# Reviewing a minibinder against Maribacter TonB

The binder covers a largely nonpolar surface on the energy transducer TonB from Maribacter sp., where a β-strand, one face of a helix and the loop after that helix meet. Backbone groups along the strand and loop also offer hydrogen bonds.

Target sequence: LKMEYQGKISTMFKINEDGSIGNIKTKGRYKILEEEAIRIIKLLPKLQPGLINGEPKKIPFSIPIIFTLH

Starting design, an 84-residue minibinder: MSKIIIFDGFEYEKKADKDLKKKFNKLRKKYKKAIENGEEEKITKKDLIEFLALYLEQGIEAIDYLSTFPYESLIKILKLLFKQ

The two are predicted to dock like this:
Amino acid sequence: LKMEYQGKISTMFKINEDGSIGNIKTKGRYKILEEEAIRIIKLLPKLQPGLINGEPKKIPFSIPIIFTLH
Amino acid sequence: MSKIIIFDGFEYEKKADKDLKKKFNKLRKKYKKAIENGEEEKITKKDLIEFLALYLEQGIEAIDYLSTFPYESLIKILKLLFKQ
Repeated sequence: LKMEYQGKISTMFKINEDGSIGNIKTKGRYKILEEEAIRIIKLLPKLQPGLINGEPKKIPFSIPIIFTLH
Repeated sequence: MSKIIIFDGFEYEKKADKDLKKKFNKLRKKYKKAIENGEEEKITKKDLIEFLALYLEQGIEAIDYLSTFPYESLIKILKLLFKQ
């Protein structure tokens, strides 16, 4: 019997004032999926930062990453 | 161990009504084709925010923080979501 992993991983990170990705936090049932979610978020290139009143601000970002079997 | 597949939120959360699922799939195909053809300028910032909010399943909360970002950041996020 081969065990297959699927599920929803909550990810949270920050997009810094310079557009870089801050510390990535994850929560989910399986550590292997959390590790994959972190790898995926790290694929983001440097972004232009979010602006509040025209000023770059460190903005939290949340992405639910859902792993399904194909 | 099966292939790990990422960013397929509507399949896992199939409790969304039929109209929302149909709209999501139509937009997904349209935007993926536009990016593949190098026509991403046809996707407006409003379009990106609306589509990403559907993808992220957070509704109004997602719209608020997505709106703080410029188009260039949102399109990079969409491109990440379309990579397998």

At the outset, binder helix 4 and the following loop lie against target Phe61 and the region around Gly50. Binder helix 5 reaches from target Gln48 to Ile40, while the binder's N-terminal segment rests near target Ile65 and Phe67.

All structures here are modeled, and every outcome is a prediction drawn from them, not a measurement. Each step makes substitutions in the template, meaning the best design so far.

## Step 1: S2Y/T68G/P70S

Binder Ser2 grazes target Glu4 and Leu69, and Pro70 rests on target Gln48. Thr68, in binder helix 4, touches target Gly50 and shares a backbone hydrogen bond with Leu51. The variant is expected to be a weaker binder, so the template stays. It cannot be placed reliably on the target. Adding glycine and removing proline may loosen this stretch of backbone, though no substitution is tested alone.

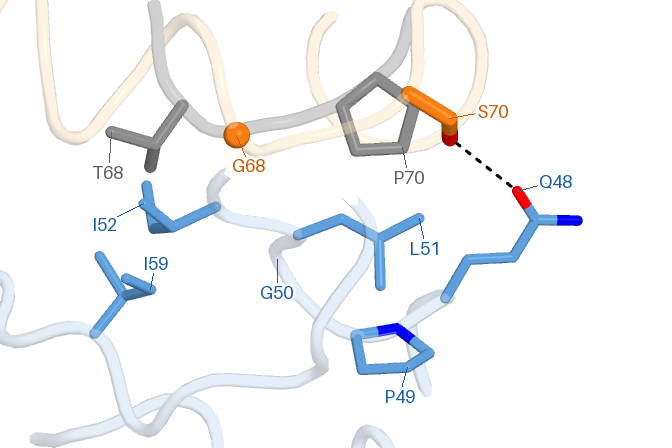
T68G and P70S near target Gln48, Gly50 and Leu51, with old side chains gray, new ones orange and target residues blue. These views use one predicted model apiece and draw its polar contacts as dashes; the text follows the consensus of the predictions, so the two can differ.

## Step 2: I6W/K76W

Ile6 in binder helix 1 contacts target Ile40 and Ile65, while Lys76 in helix 5 lies against target Pro45 and Leu47. By the model, binding is about as likely as before, and neither substitution is kept. Trp76 meets the same partners as lysine, Trp6 finds no lasting contact, and the binder shifts. The extra bulk appears to bring no net benefit.

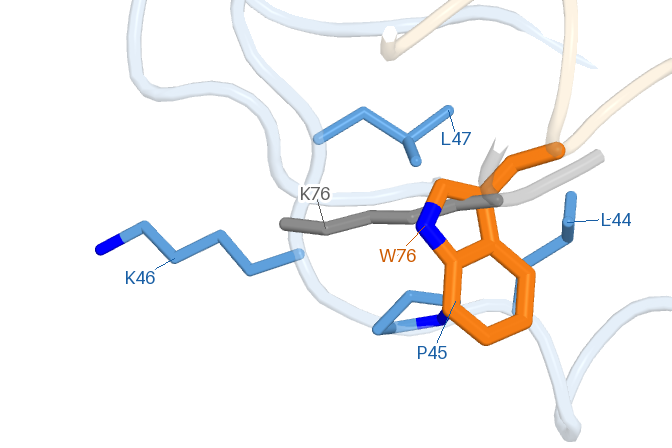
K76W beside target Pro45 and Leu47.

## Step 3: T68L

Binder Thr68, which sits on target Gly50 and bonds to the Leu51 backbone, changes alone. The result is expected to be a stronger binder and becomes the template. Leu68 preserves the backbone bond and reaches target Ile52 and Ile59. A longer, fully nonpolar side chain probably covers these isoleucines better than threonine can.

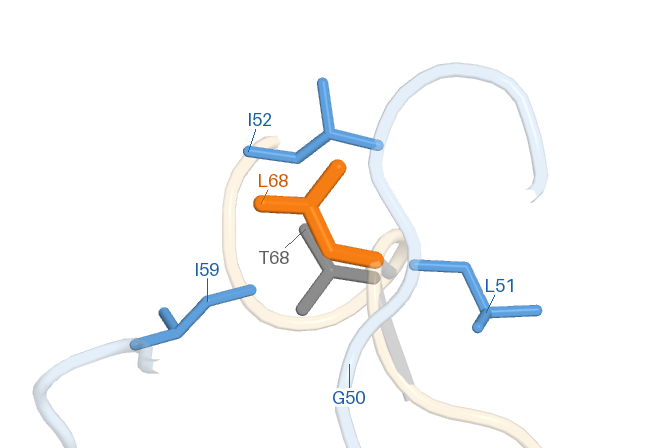
T68L among target Gly50, Leu51, Ile52 and Ile59.

## Step 4: L56P/L80F

Binder loop residue Leu56 lies on target Phe61, Ile63 and Pro64, and Leu80 in helix 5 meets target Ile40, Leu43 and Leu44. Predicted binding is essentially unchanged, as is the template. Phe80 keeps leucine's partners, but Pro56 has no stable contact, the binder moves, and its Phe69 leaves target Phe61. A loss at one site could be masking a gain at the other.

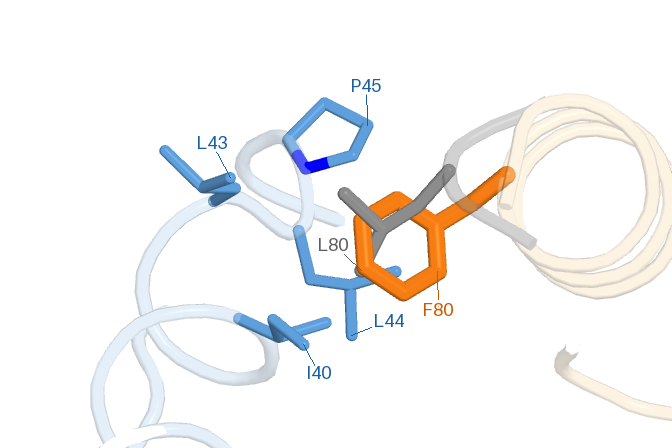
L80F facing target Ile40, Leu43 and Leu44.

## Step 5: S73M/L80M

Both positions belong to binder helix 5. Ser73 touches target Leu47 and hydrogen-bonds to the Gln48 backbone, while Leu80 rests on the target helix. The model makes this variant far less likely to bind, and it is dropped. No dependable binding arrangement emerges. Methionine lacks serine's hydroxyl and needs more room, which suggests trouble at position 73, although L80M may contribute.

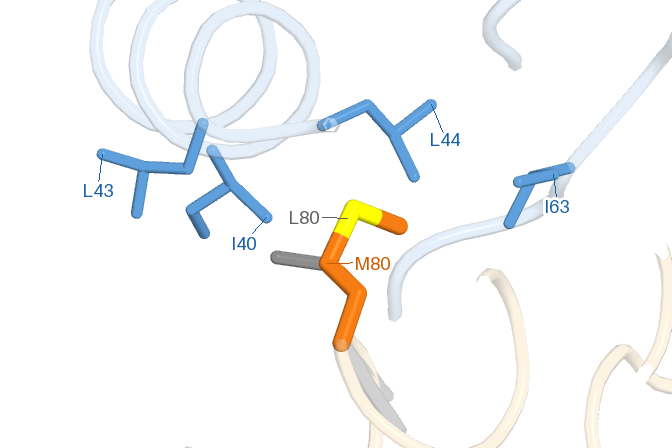
L80M near target Ile40, Leu43 and Leu44, with the variant laid onto the earlier design's pose.

## Step 6: S73L

The only residue replaced is binder Ser73, the partner of target Leu47 and Gln48. A much weaker binder is expected, and serine stays. Again the model cannot settle on a complex, so changing this position is enough to cause a large loss. The site probably needs a small side chain, a hydrogen bond to the target backbone, or both.

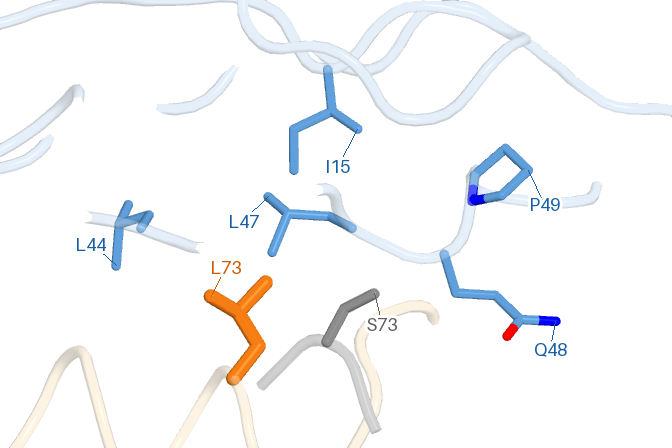
S73L next to target Leu47, Gln48 and Pro49.

## Step 7: M1R/I5E/L68F

Binder Met1 and Ile5 have no persistent partners in the template, whereas Leu68 covers target Ile52 and Ile59. This combination is expected to bind about equally well and is not carried forward. Phe68 reproduces leucine's contacts, backbone bond included, suggesting that either large hydrophobic residue fits. Arg1 lies against target Lys2 despite their like charges, and Glu5 only skims the surface.

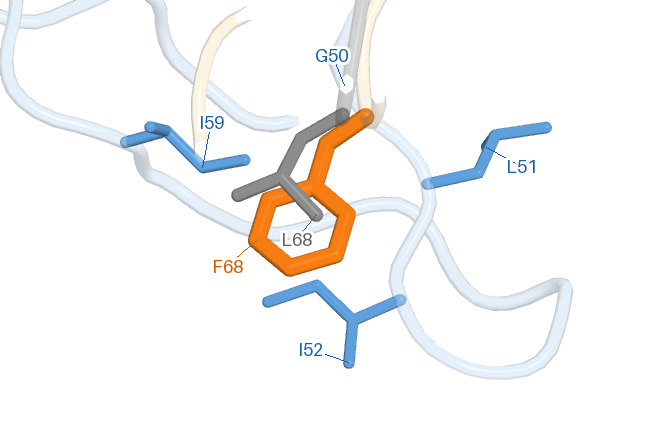
L68F beside target Leu51, Ile52 and Ile59.

## Step 8: I5L/P70H

Of these binder loop residues, Ile5 lacks a regular contact and Pro70 leans on target Gln48. The variant is neither more nor less likely to bind, by the model, so the template holds. Leu5 reaches target Phe67, and His70 stays on Gln48. Binder Tyr55 gains target Ile63 and Pro64 while binder Phe69 loses Pro49 and Gly50, changes that may cancel.

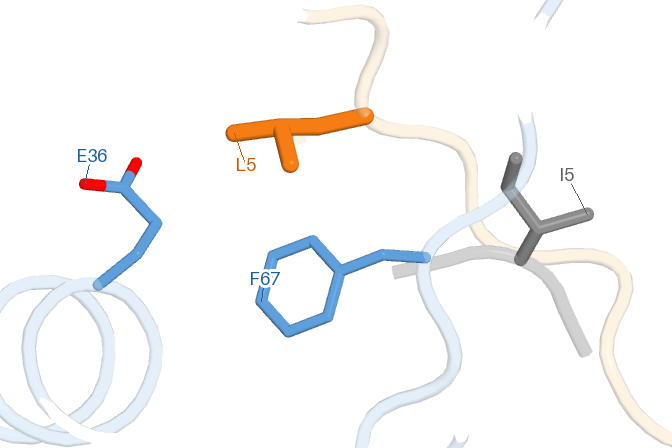
I5L near target Glu36 and Phe67, with the old binder laid onto the new pose.

## Step 9: I5S/Y65K

Binder Ile5 has no firm hold on the target, and Tyr65 in helix 4 lies against target Phe61. Together the substitutions make binding more likely, by the model, and both enter the template. Lys65 still touches Phe61 and adds a hydrogen bond to the target Pro60 backbone. Ser5 brushes target Ile66, and the binder's first residues engage target Lys2 and Met3. A flexible chain at position 65 may suit the strand better than a ring, but the credit cannot be divided.

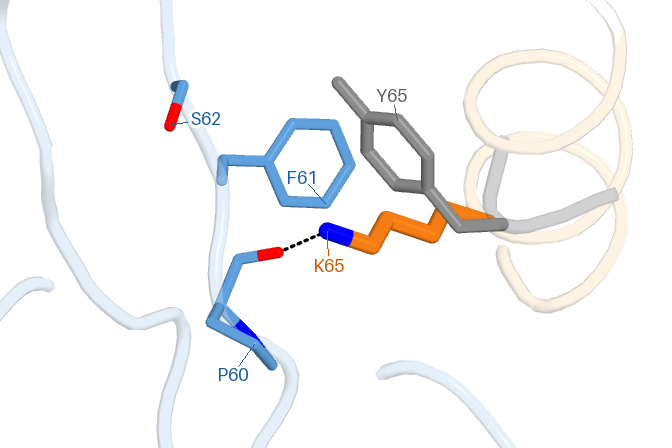
Y65K alongside target Pro60, Phe61 and Ser62.

## Step 10: L56G/F69Q

Binder Leu56 covers target Phe61 and Ile63. Phe69, in the loop after binder helix 4, nestles among target Ile15, Pro49, Gly50, Ile59 and Phe61. This variant is expected to be a far weaker binder and is discarded. Its placement is too uncertain to read contacts from. Removing one hydrophobic side chain and making another polar probably strips the center of the interface.

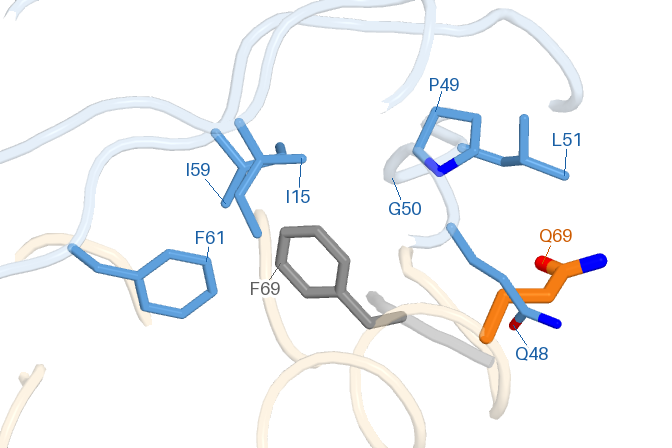
F69Q among target Ile15, Pro49, Gly50, Ile59 and Phe61.

## Step 11: K65M/Q84D

Binder Lys65 bonds to target Pro60 and touches Phe61, and the binder's terminal Gln84 meets target Ile40. Expected binding stays level, leaving the template in place. Met65 keeps the Phe61 contact without the hydrogen bond, and Asp84 disengages. Lysine's bond may therefore be dispensable, although a new one between binder Asp8 and target His70 could compensate.

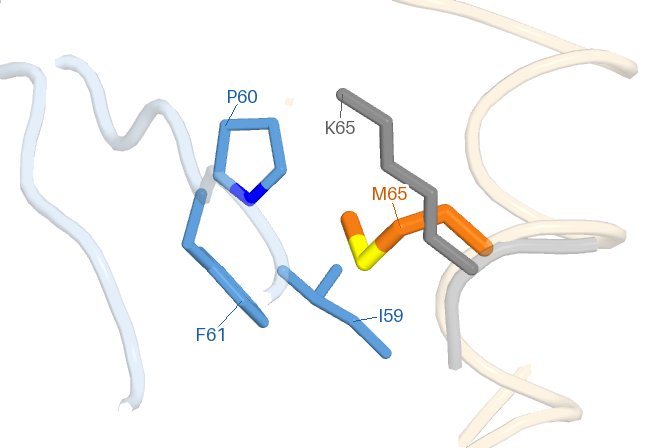
K65M beside target Ile59, Pro60 and Phe61.

## Step 12: E57Q/L80E

Binder loop residue Glu57 forms a salt bridge with target Lys8, and Leu80 contacts target Leu43 and Leu44. By the model, the variant is less likely to bind, and it is set aside. Gln57 loses the bridge and merely grazes target Ile66, while Glu80 remains against the leucines. Either the lost charge pair or the cost of placing a carboxylate on a nonpolar patch could explain the decline.

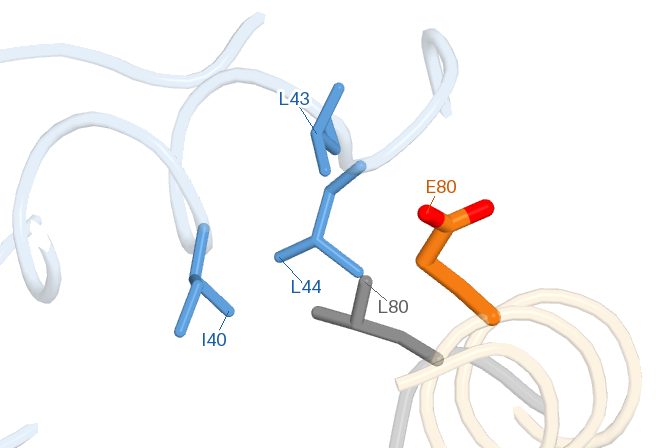
L80E facing target Ile40, Leu43 and Leu44.

## Step 13: Q58M/F69Y

Binder loop residue Gln58 lightly touches target Ser62, and Phe69 occupies the pocket around target Ile15 and Phe61. A weaker binder is predicted, so neither change is retained. Met58 has no lasting partner. Tyr69 hydrogen-bonds to the backbone of target Ile59 and Pro60 but loses Pro49, while binder Lys65 gives up its Pro60 bond and Leu68 leaves target Ile52. Accommodating the hydroxyl may disturb its neighbors more than the new bonds repay.

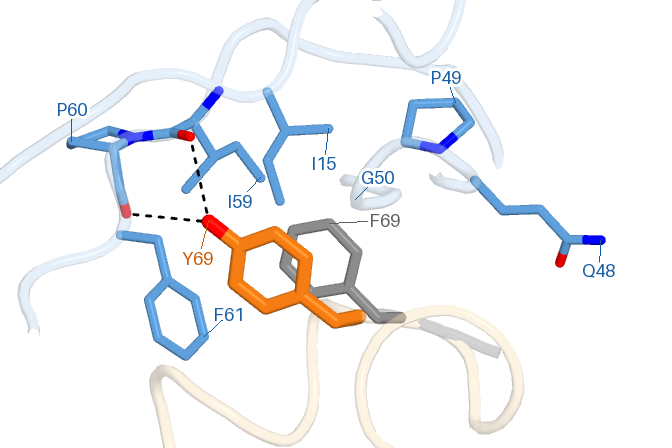
F69Y among target Ile15, Ile59, Pro60 and Phe61.

## Step 14: Y55V/L80F

Tyr55 in binder helix 3 contacts target Ile63 and Pro64, bonding to the latter's backbone. Binder Leu80 sits on target Leu43 and Leu44. The pair is expected to give a stronger binder and is adopted. Phe80 spreads across target Ile40, Leu43, Leu44 and Pro45, while Val55 hardly reaches Pro64. Binder Glu13 also gains a salt bridge with target Lys8. Broader coverage by the ring plausibly helps, though L80F brings no net gain alongside L56P in step 4.

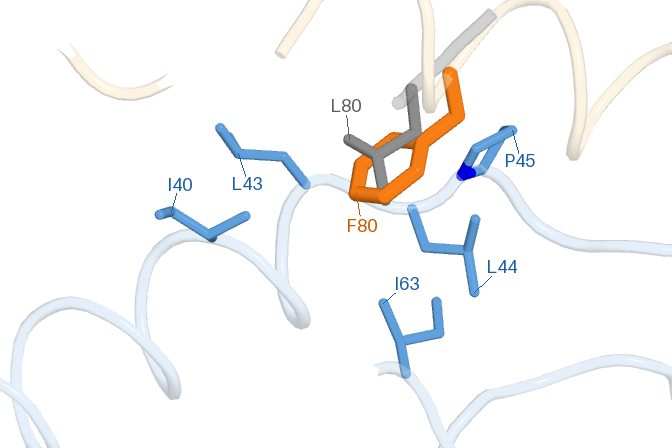
L80F against target Ile40, Leu43, Leu44 and Pro45.

## Step 15: E57K/I77V

Binder Glu57 pairs with target Lys8, and Ile77 in helix 5 spans target Leu47 and Phe61. Binding becomes less likely in the model, and the template is unchanged. Lys57 puts a positive charge near Lys8, and the shorter Val77 reaches only Leu47. Repulsion is a plausible cause, with reduced packing a possible contributor.

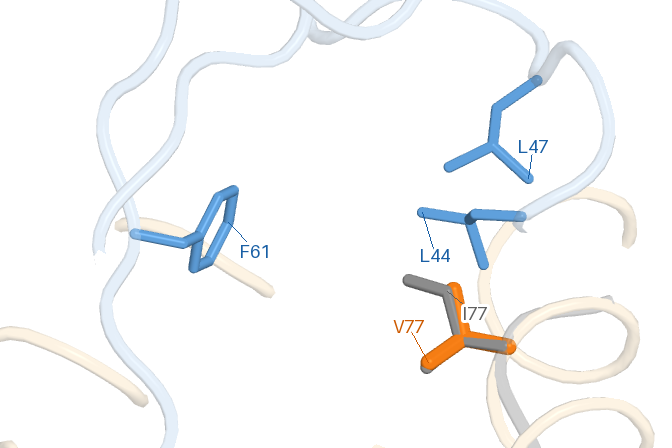
I77V near target Leu44, Leu47 and Phe61.

## Step 16: I4V/E57D/Q58D

Binder Ile4 touches target Glu36, Ile40 and Phe67. In the loop after binder helix 3, Glu57 pairs with target Lys8, and Gln58 bonds to the target Ser62 backbone. The variant is expected to be a stronger binder and takes over as the template. Val4 retains only Phe67. Asp57 trades the salt bridge for a backbone-to-backbone hydrogen bond with Ser62, while Asp58 keeps its bond and settles against target Phe61 and Ser62. Shorter side chains may let the loop approach the strand, though no single substitution is isolated.

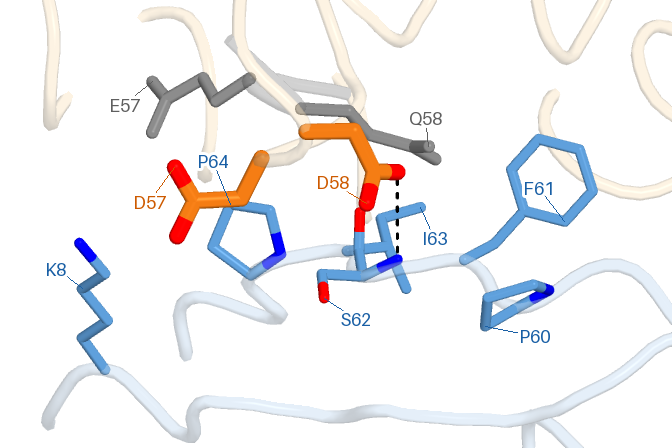
E57D and Q58D near target Lys8, Phe61 and Ser62.

## Step 17: L56M

Binder Leu56 lies across target Phe61 and Ile63. With methionine there, the design is less likely to bind, by the model, so leucine remains. Met56 holds Phe61 but loses Ile63, and binder Tyr12 and Glu13 come away from target Thr68 and Ile66. Leucine's branched shape probably fits this spot better than a linear chain of similar size.

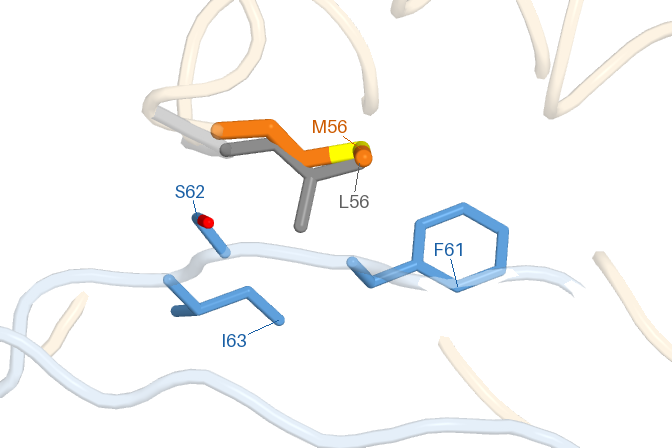
L56M beside target Phe61, Ser62 and Ile63.

## Step 18: K3G/F10L/K65Y

Binder Lys3 skims target Thr68 and His70, and Phe10 in helix 1 brushes target Ile66. Binder Lys65 runs along target Ile59, Pro60 and Phe61, bonding to the Pro60 backbone. The variant is expected to be a weaker binder and is not kept. Gly3 gains a backbone bond with target Thr68, and Leu10 has no stable partner. Tyr65 keeps Phe61 and bonds to target Ser62, while binder Asp57 loses its own Ser62 bond. The ring may compete with that loop for the strand, though the other substitutions could also matter.

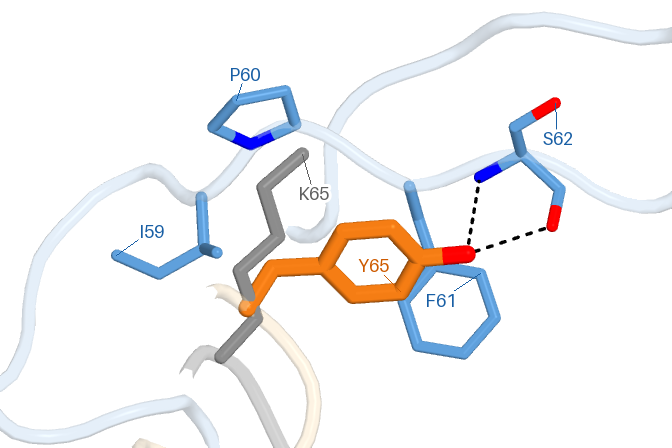
K65Y alongside target Ile59, Pro60, Phe61 and Ser62.

## The resulting design: I4V/I5S/Y55V/E57D/Q58D/Y65K/T68L/L80F

The best design is the template from step 16, which also carries the substitutions of steps 3, 9 and 14. It is expected to be a far stronger binder than the starting design, and its interface is modeled with confidence.

Final sequence: MSKVSIFDGFEYEKKADKDLKKKFNKLRKKYKKAIENGEEEKITKKDLIEFLALVLDDGIEAIDKLSLFPYESLIKILKFLFKQ

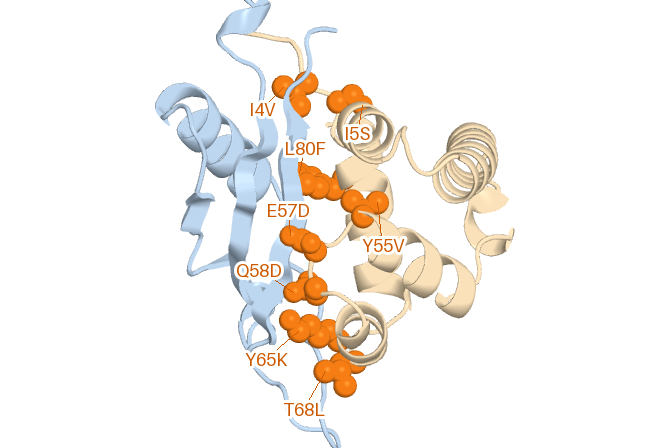
The whole final complex, with the target pale blue, the binder pale orange and side chains that differ from the start as orange spheres.

## What this target wants from a binder

The predictions favor well-fitted hydrophobic side chains around target Phe61, with binder Phe69 in the neighboring pocket and Leu56 bridging to target Ile63. Binder position 68 suits leucine, and apparently phenylalanine, over target Ile52 and Ile59; T68L is the only gain traced to a single substitution. Phenylalanine at binder position 80 covers the target helix, though its support comes from a paired change.

Polar contacts in the favored design mostly address the target's backbone. Binder Ser73 bonds to target Gln48, binder Leu68 to target Leu51 through its main chain, and the aspartates at binder positions 57 and 58 to target Ser62. A flexible lysine or methionine seems preferable to tyrosine at binder position 65, and binder Glu13 supplies an acidic partner for target Lys8.

The predictions argue most directly against a bulky nonpolar residue at binder position 73 and methionine at 56. Combined substitutions also caution against glycine at 56 or 68, polar groups at 69, negative charge at 80 and positive charge at 57. An added hydrogen bond deserves little weight if it displaces the packing around it.